The binder covered a patch of the target made of one face of a helix, a neighboring strand and the residues just past that strand, with exposed aromatic and aliphatic side chains among charged ones. The target was a polymerase beta nucleotidyltransferase domain-containing protein from Chloroflexota, and the binder was a nanobody (VHH).

Target sequence: MALDITPEQMAVYQATARRRRQQKAQALAARHQRAWQVAREGAQLLKERFGARRVVVFGSALFPEKFYVRSDVDLAVWGVPERLYYRAVSRLLSLDPGISVDLVEAELAPPELLATIEREGVVL

Starting nanobody: QVQLQESGGGLVQAGGSLRLSCAASGRTFSIISMGWFRQAPGTEREFVAAISWSSGSTYYADSVKGRFTISIDKAKNTVYLQMNSLKPEDTAVYYCAANVRDRGGAEQLYWGQGTQVTVSS

Computed backbone of the complex, before any changes:
């Protein structure tokens, strides 16, 4: 016999592979939902505790098909004083240890990036 | 990609001093600011100190003001934390952070792997 694998063994292997793919897709969708929760909670925290006048989420979190297991939440913020930037980062990272947050100070952003944020971002 | 390498941690008696260093290396980046965070077991990572690269303005957590001094050497892309009058409460893993502008103009925050500081009574 050239093969030791039965049709029944092959069926189990294929079912296992399909289950793994579905579990991965479900985990990515759950992570995307948590990322949006972090973005909303982060925006509230930035406004209430750090003086933010405006917060915009942008980047891969806006597009579920582009949101990978290692994708960060991108927030642009206006009005946070320089002295508070790292304190704000500390609090944002504590919201969910599995979700990294990139915090862009909009006052320092290049004009092309600002244009992208204004065009594509969602105000929170 | 930017890499941050901390050094200078260790064991010291209360009242003693340590100096931490963190060097940033990599391709095509400019530093906006650097800072230090710390985390003791069972606690949140907390802000310790930061310095603006362009202005040299410094910022400190209330718990370390007057005891810790942050400084930079721009030529070496290095930030330092001079820690004096150390207390057991300062025991933590200390992390370097750098807010960096890459060649595409985006801000990106990088972290070091951490260095242990232990202050015995």
């Amino acid at each position: 016999m050239a093969l030791d694998i039965t049709p029944e063994q092959m069926a189990v292997y294929q079912a296992t592979a399909r289950r793994r793919r579905q579990q991965k897709a479900q985990a990515l969708a759950a992570r995307h939902q948590r990322a949006w929760q972090v973005a909303r909670e982060g925006a509230q925290l930035l406004k209430e505790r750090f003086g933010a006048r405006r917060v915009v989420v942008f980047g891969s979190a806006l597009f579920p098909e582009k949101f990978y297991v290692r994708s960060d939440v991108d927030l642009a913020v206006w009005g946070v004083p320089e002295r508070l930037y790292y304190r704000a980062v500390s609090r944002l990272l504590s919201l969910d240890p599995g979700i990294s947050v990139d915090l862009v100070e909009a006052e320092l952003a290049p004009p092309e990036l600002l244009a992208t944020i204004e065009r594509e971002g969602v105000v929170l | 990609q930017v890499q941050l390498q901390e050094s200078g941690g260790g064991l010291v008696q209360a009242g003693g001093s340590l100096r931490l260093s963190c060097a940033a290396s990599g391709r095509t980046f400019s530093i906006i600011s650097m800072g230090w965070f710390r985390q003791a077991p069972g606690t949140e990572r907390e802000f310790v100190a930061a310095i603006s690269w362009s202005s040299g303005s410094t910022y400190y957590a209330d718990s370390v003001k007057g005891r810790f001094t942050i400084s930079i050497d721009k030529a070496k892309n290095t930030v330092y934390l001079q820690m004096n009058s150390l207390k057991p409460e300062d025991t933590a893993v200390y992390y370097c952070a750098a807010n960096v502008r890459d060649r595409g103009g985006a801000e990106q925050l990088y972290w070091g792997q951490g260095t242990q500081v232990t202050v015995s009574s």

Nothing was measured experimentally; all structures and binding effects were computational predictions. Numbering ran sequentially along each chain, not by an antibody scheme. Each design was made from, and compared with, the best one so far, called the parent sequence.

The first replacement, p.Ser33Gly, removed a CDR1 side chain. The serine had rested against target Tyr86 and hydrogen-bonded to it through both side chain and backbone. The predicted effect on binding was a large impairment. The variant could not be placed reliably on the target, which suggested that the starting interface depended on the serine's contacts or on a backbone less flexible than glycine's.

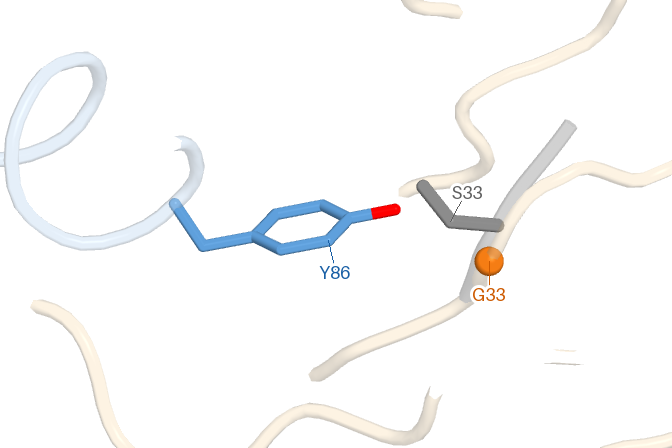
The binder's p.Ser33Gly site beside target Tyr86, with close-ups colored gray for the old side chain, orange for the new and blue for the target. In every panel, a dashed line is a polar contact in that particular model; the description keeps to bonds found in a majority of the models.

Design p.Ala97Lys/p.Glu107Gln/p.Leu109Phe altered CDR3. Ala97 had grazed target Tyr86, Glu107 had hydrogen-bonded to the backbone of target Glu105, and Leu109 had packed against target Tyr86 and Val89. For this variant, binding was expected to be far weaker than the parent sequence's. No convincing complex emerged. Extra bulk near Tyr86 was a possible cause, although the replacements could not be judged separately.

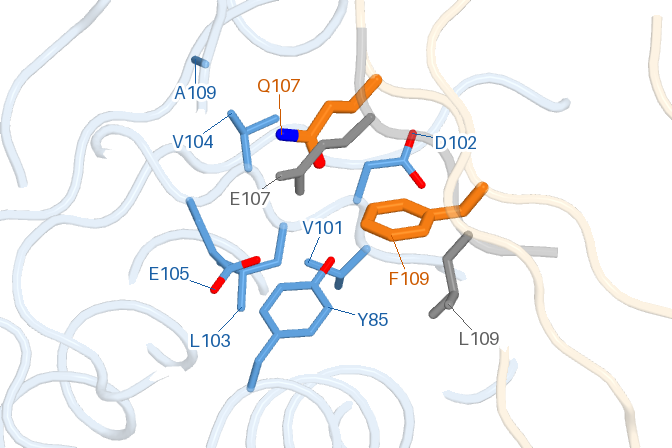
Replacements p.Glu107Gln/p.Leu109Phe with target Tyr85 and the stretch from Val101 to Glu105.

In p.Asn99His/p.Glu107Gln, also in CDR3, the outgoing Asn99 had hydrogen-bonded to target Tyr85 and Tyr86, while Glu107 had held its negative charge close to that of target Glu105. The computed effect was favorable for binding, and both replacements were kept. His99 lay against target Tyr85 and Glu105. Gln107 retained the bond to the Glu105 backbone and packed against target Val104 and Glu105, though binder Arg101 lost its bond to the backbone of target Leu108. An amide can preserve a hydrogen bond while removing charge repulsion, which may have helped, as may the histidine ring.

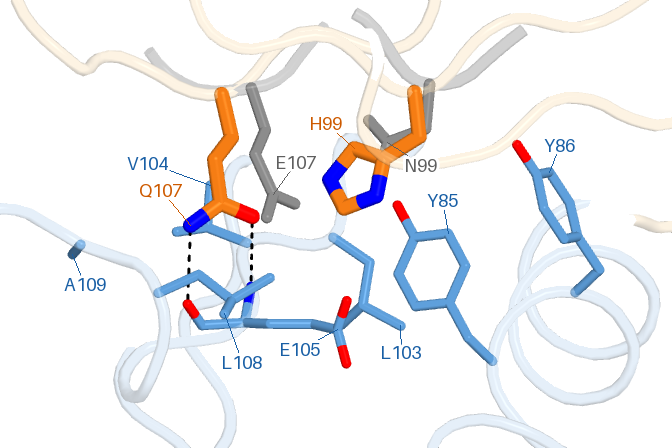
Replacements p.Asn99His/p.Glu107Gln with target Tyr85, Tyr86, Val104 and Glu105.

Next, p.Leu109Met exchanged the CDR3 leucine lying on target Tyr86 and Val89. It was predicted to stabilize the complex and joined the parent sequence. Methionine kept both contacts and also reached target Tyr85, while the backbones of binder Met34 and Arg45 gained hydrogen bonds to target Tyr86 and Ser90, respectively. A flexible, unbranched, nonpolar chain probably fitted this hydrophobic surface more closely.

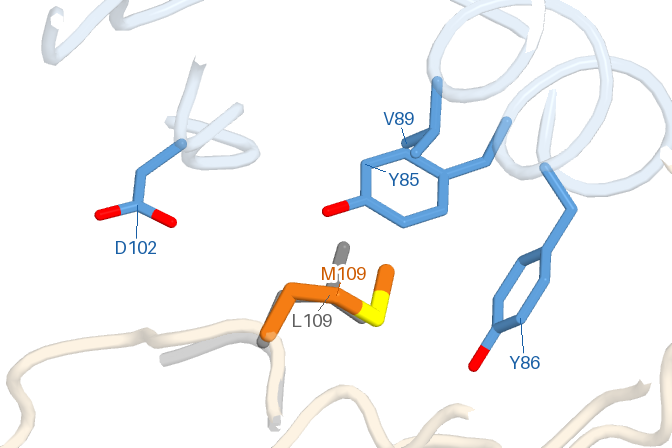
Replacement p.Leu109Met with target Tyr85, Tyr86, Val89 and Asp102.

In CDR2, p.Ser52Ile replaced a serine that had hydrogen-bonded to target Glu82. The prediction was a probable improvement in binding, so Ile52 was carried forward. Isoleucine packed against Glu82 instead, perhaps covering the carbon portion of that side chain. Binder His99 and Gln107 each lost some packing, however, and the contacts did not fully explain the gain.

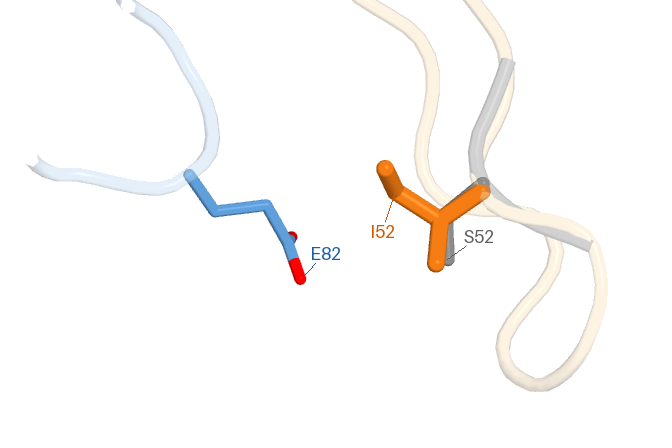
Replacement p.Ser52Ile beside target Glu82.

Design p.Tyr59Asp removed a CDR2 ring that had lain across target Glu82 and Arg83 and hydrogen-bonded to the former. Expected binding was on par with that of the parent sequence, which was retained. Asp59 formed a salt bridge with target Arg87 and binder His99 gained contacts, but framework Glu44 and Arg45 lost interactions with target Ser94 and Ser90. The gains and losses apparently cancelled.

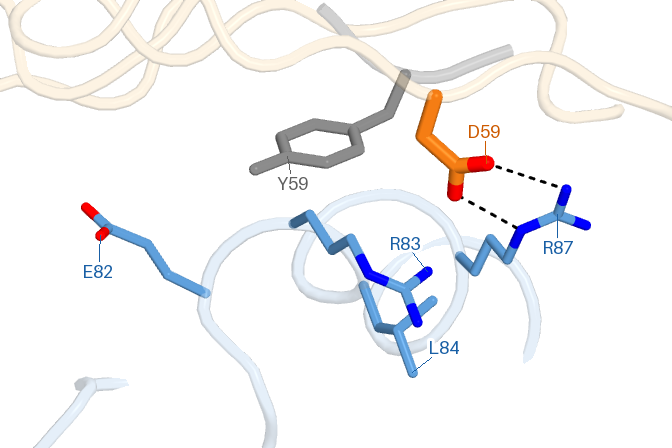
Replacement p.Tyr59Asp with target Glu82, Arg83, Leu84 and Arg87.

With p.Ser33Asp, an acid took the place of the CDR1 serine bonded to target Tyr86. The modelled effect was strongly unfavorable for binding. No dependable bound arrangement was found. A carboxylate is larger than a hydroxyl and costlier to remove from water, and it probably could not be accommodated against the tyrosine.

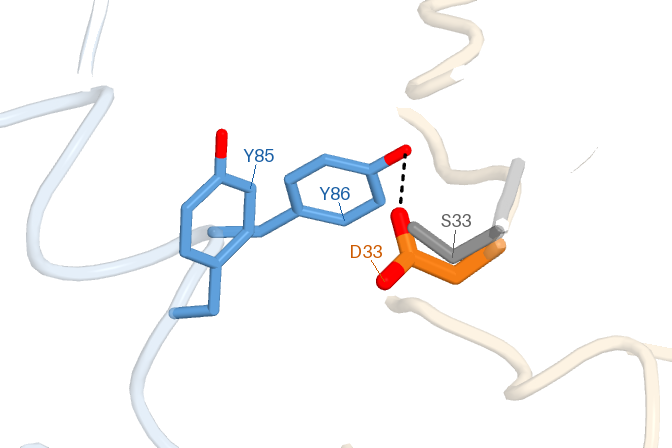
Replacement p.Ser33Asp with target Tyr85 and Tyr86.

Design p.Arg101Trp/p.Gly104Pro/p.Gln107Pro changed CDR3. Arg101 and Gly104 had only brushed target Leu108 and Pro110, respectively, whereas Gln107 had packed against target Val104 and bonded to the Glu105 backbone. The combination was predicted to destabilize the complex severely. Trp101 did cover target Leu108 and Pro110, but Pro104 made no lasting contact and Pro107 scarcely reached target Asp102. Binder Ile32, Phe47 and His99 also lost contacts. Losing the bond to the strand, or constraining the loop with prolines, may have outweighed the new packing.

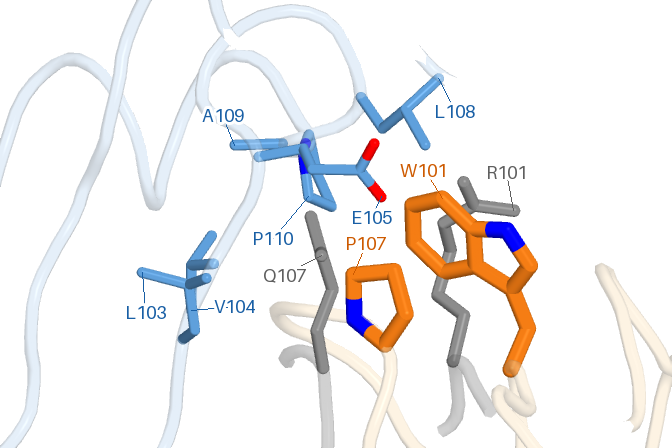
Replacements p.Arg101Trp/p.Gln107Pro with target Val104, Glu105, Leu108 and Pro110.

In p.Ile52Lys/p.His99Val, the CDR2 isoleucine had rested on target Glu82, and the CDR3 histidine had touched target Tyr85 and Glu105, with a hydrogen bond to the tyrosine. A large impairment of binding was predicted. The binder took up no reliable position, so there was no evidence of a salt bridge from the lysine to Glu82. Valine could not have supplied histidine's side-chain hydrogen bond, but either replacement might have been responsible.

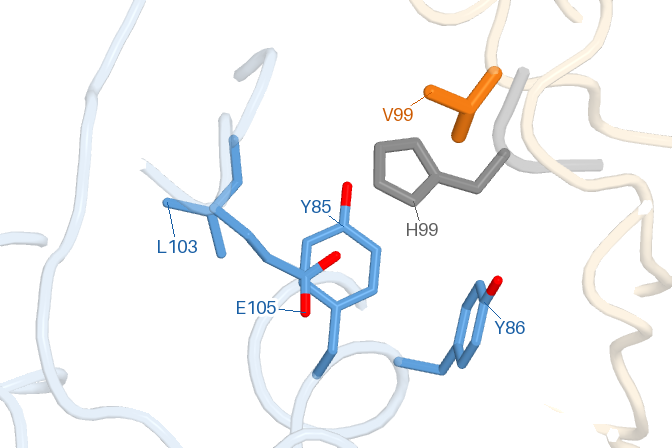
Replacement p.His99Val with target Tyr85, Tyr86, Leu103 and Glu105.

Design p.Ile32His/p.Tyr59Glu/p.Gly104Ala involved all three CDRs. Ile32 had packed against target Leu108, Tyr59 had engaged target Glu82 and Arg83, and Gly104 had skimmed target Pro110. This variant was expected to bind more weakly than the parent sequence. His32 stayed on Leu108 and hydrogen-bonded to Glu82, Glu59 formed salt bridges with target Arg83 and Arg87, and Ala104 had no stable partner. Meanwhile, binder Arg45 and His99 lost their bonds to target Ser90 and Tyr85, and binder Gln107 left target Val104. The new charge pairs seemingly did not repay those losses.

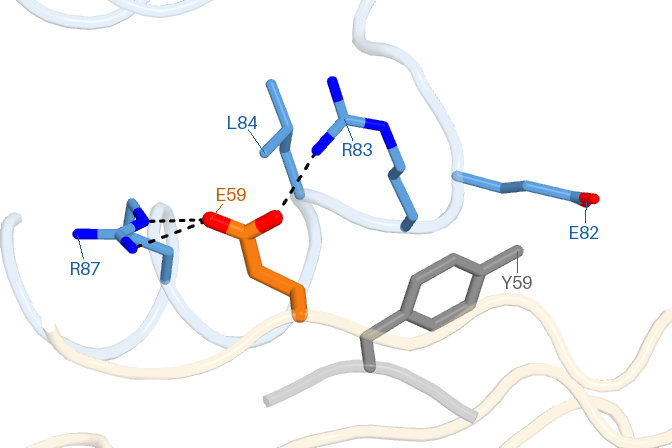
Replacement p.Tyr59Glu with target Glu82, Arg83, Leu84 and Arg87.

Before p.Met34Leu/p.Ser57Lys/p.Met109Tyr, Met34 in CDR1 and Ser57 in CDR2 had made light contact with target Tyr86 and Glu82, respectively, and Met109 had spanned target Tyr85, Tyr86 and Val89. The replacements greatly destabilized the modelled complex, leaving no trustworthy structure to inspect. A rigid ring at binder position 109 may have crowded the target tyrosines. The earlier design containing Phe109 fitted that reading, but neither ring was tested alone.

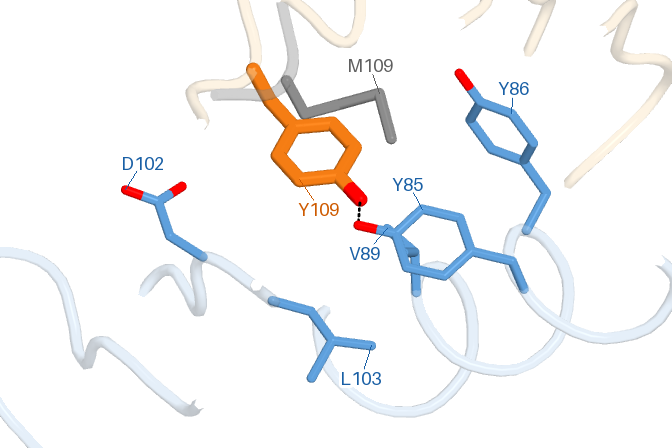
Replacement p.Met109Tyr with target Tyr85, Tyr86, Val89, Asp102 and Leu103.

Replacement p.Ile52His exchanged the CDR2 isoleucine lying against target Glu82. Its computed effect was unfavorable for binding. Histidine both packed against Glu82 and hydrogen-bonded to it, so the contacts offered no obvious explanation. Since serine had also bonded there and fared worse than isoleucine, a polar contact at this spot may have offered little advantage over contact with water.

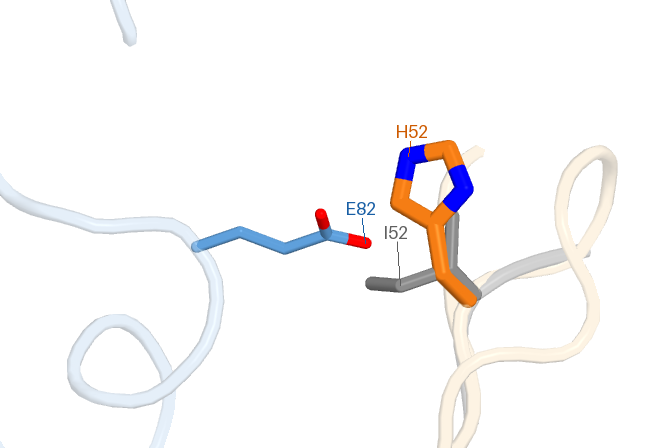
Replacement p.Ile52His beside target Glu82.

Design p.Arg101Met/p.Gly104Thr/p.Gln108Arg replaced CDR3 residues that had been in marginal contact with target Leu108, Pro110 and Asp102, respectively. It was predicted to stabilize the complex and became the parent sequence. Met101 settled against target Leu108, Arg108 formed a salt bridge with target Asp72, and Thr104 still only grazed Pro110. The gain plausibly came from adding nonpolar packing and a charge pair without sacrificing existing contacts, though no single replacement could be credited.

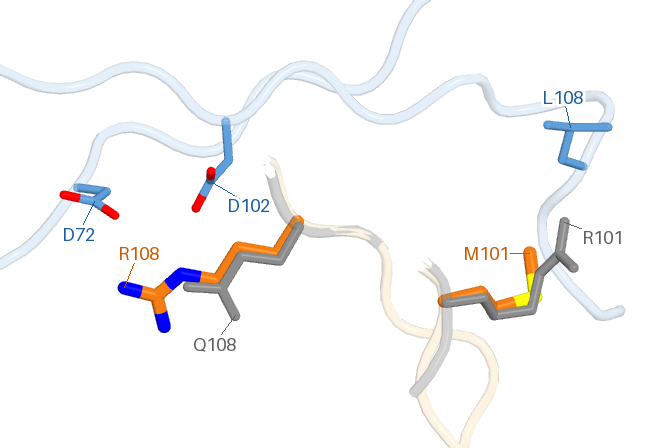
Replacements p.Arg101Met/p.Gln108Arg with target Asp72, Asp102 and Leu108.

With p.Met109Gln, an amide of similar length replaced the CDR3 methionine covering target Tyr85, Tyr86 and Val89. The prediction was a major impairment of binding. Gln109 hydrogen-bonded to Tyr85 and still touched Val89, but it no longer packed against either tyrosine, and binder Met34 lost its backbone bond to Tyr86. Because the side chains were so alike in shape, this suggested that the site needed nonpolar character as well as reach.

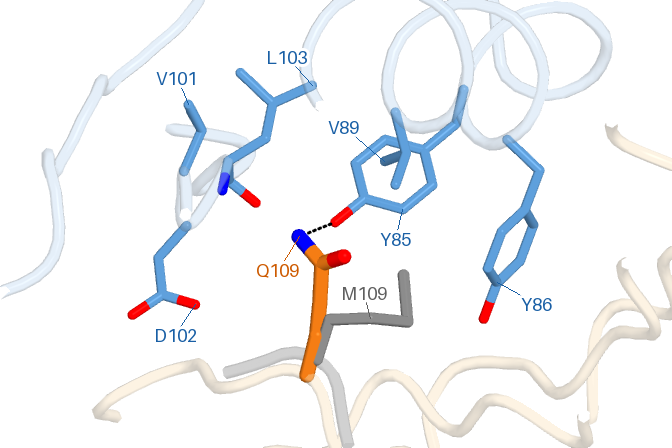
Replacement p.Met109Gln with target Tyr85, Tyr86, Val89 and the stretch from Val101 to Leu103.

In p.Ser33Tyr/p.Ser57His/p.Gly105Arg, Ser33 had been bonded to target Tyr86, Ser57 had just reached target Glu82, and Gly105 in CDR3 had brushed target Pro110 and Leu113. Binding was expected to be much weaker than the parent sequence's. No well-defined complex was obtained. A clash between the new ring and Tyr86 was plausible, although the other replacements could also have contributed.

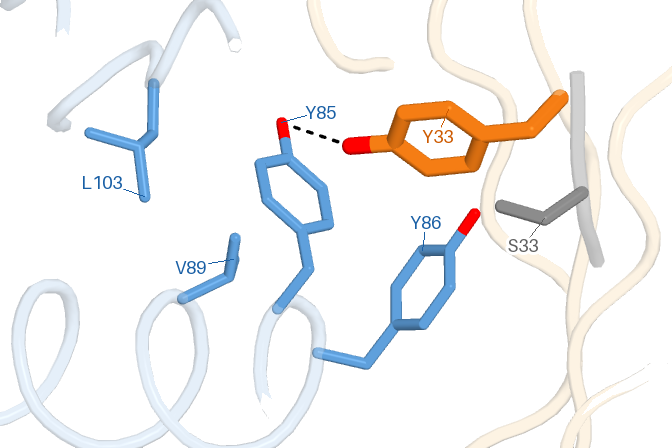
Replacement p.Ser33Tyr with target Tyr85, Tyr86, Val89 and Leu103.

Replacement p.Ser33Gly was then made in the current parent sequence, where the serine still packed against target Tyr86 and bonded to it through side chain and backbone. It left the predicted stability of the complex about unchanged, and Ser33 was retained. Gly33 kept only the backbone bond, while binder Arg108 gained a salt bridge with target Asp102. The same replacement had been very damaging in the starting nanobody, so the contacts acquired since then had probably made the serine side chain dispensable.

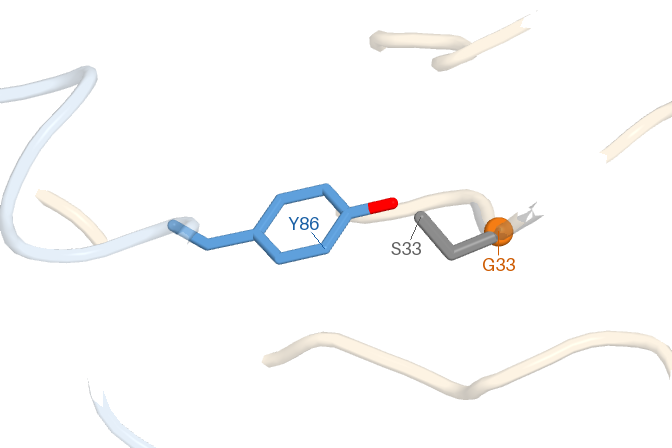
The binder's p.Ser33Gly site beside target Tyr86.

The best design overall was p.Ser52Ile/p.Asn99His/p.Arg101Met/p.Gly104Thr/p.Glu107Gln/p.Gln108Arg/p.Leu109Met. It was predicted to bind far better than the starting nanobody, and its interface was modelled with confidence.

Final sequence: QVQLQESGGGLVQAGGSLRLSCAASGRTFSIISMGWFRQAPGTEREFVAAIIWSSGSTYYADSVKGRFTISIDKAKNTVYLQMNSLKPEDTAVYYCAAHVMDRTGAQRMYWGQGTQVTVSS

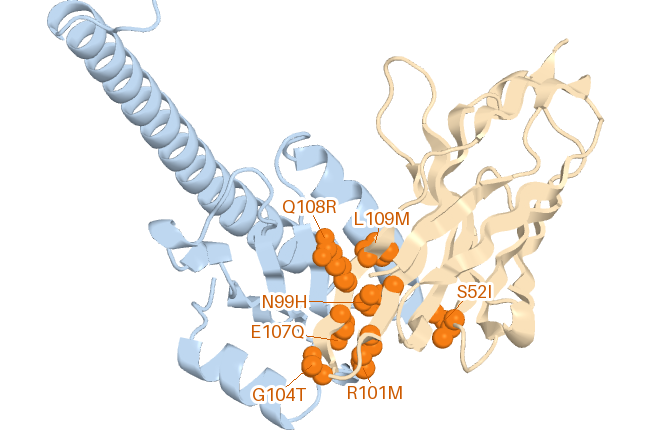
The whole final complex, with the target in pale blue, the binder in pale orange and the side chains that differ from the start as orange spheres.

Taken together, the predictions favored a binder that enclosed target Tyr86 and covered the neighboring Tyr85 and Val89. The nanobody's Phe37, Phe47, Ala50 and Trp111, never varied, lay along that helix. Among the varied binder positions, the preferred side chains were small and uncharged at 33, flexible and nonpolar at 109, and aliphatic at 52. The best designs also paired histidine at 99, against target Tyr85, with a neutral amide at 107, bonded to the target strand. Farther out, they carried methionine at 101 on target Leu108 and arginine at 108 near target Asp72, both supported only as part of a combination.

The predictions disfavored an acid at binder position 33 and a polar amide at 109. Less certainly, because other replacements came with them, they argued against aromatic rings at 33 or 109, valine at 99 and prolines in CDR3. New salt bridges from position 59 and new hydrogen bonds from 52 or 109 brought no predicted gain in the designs that made them, so preserving the close fit around the target's tyrosines appeared to matter more than adding polar contacts.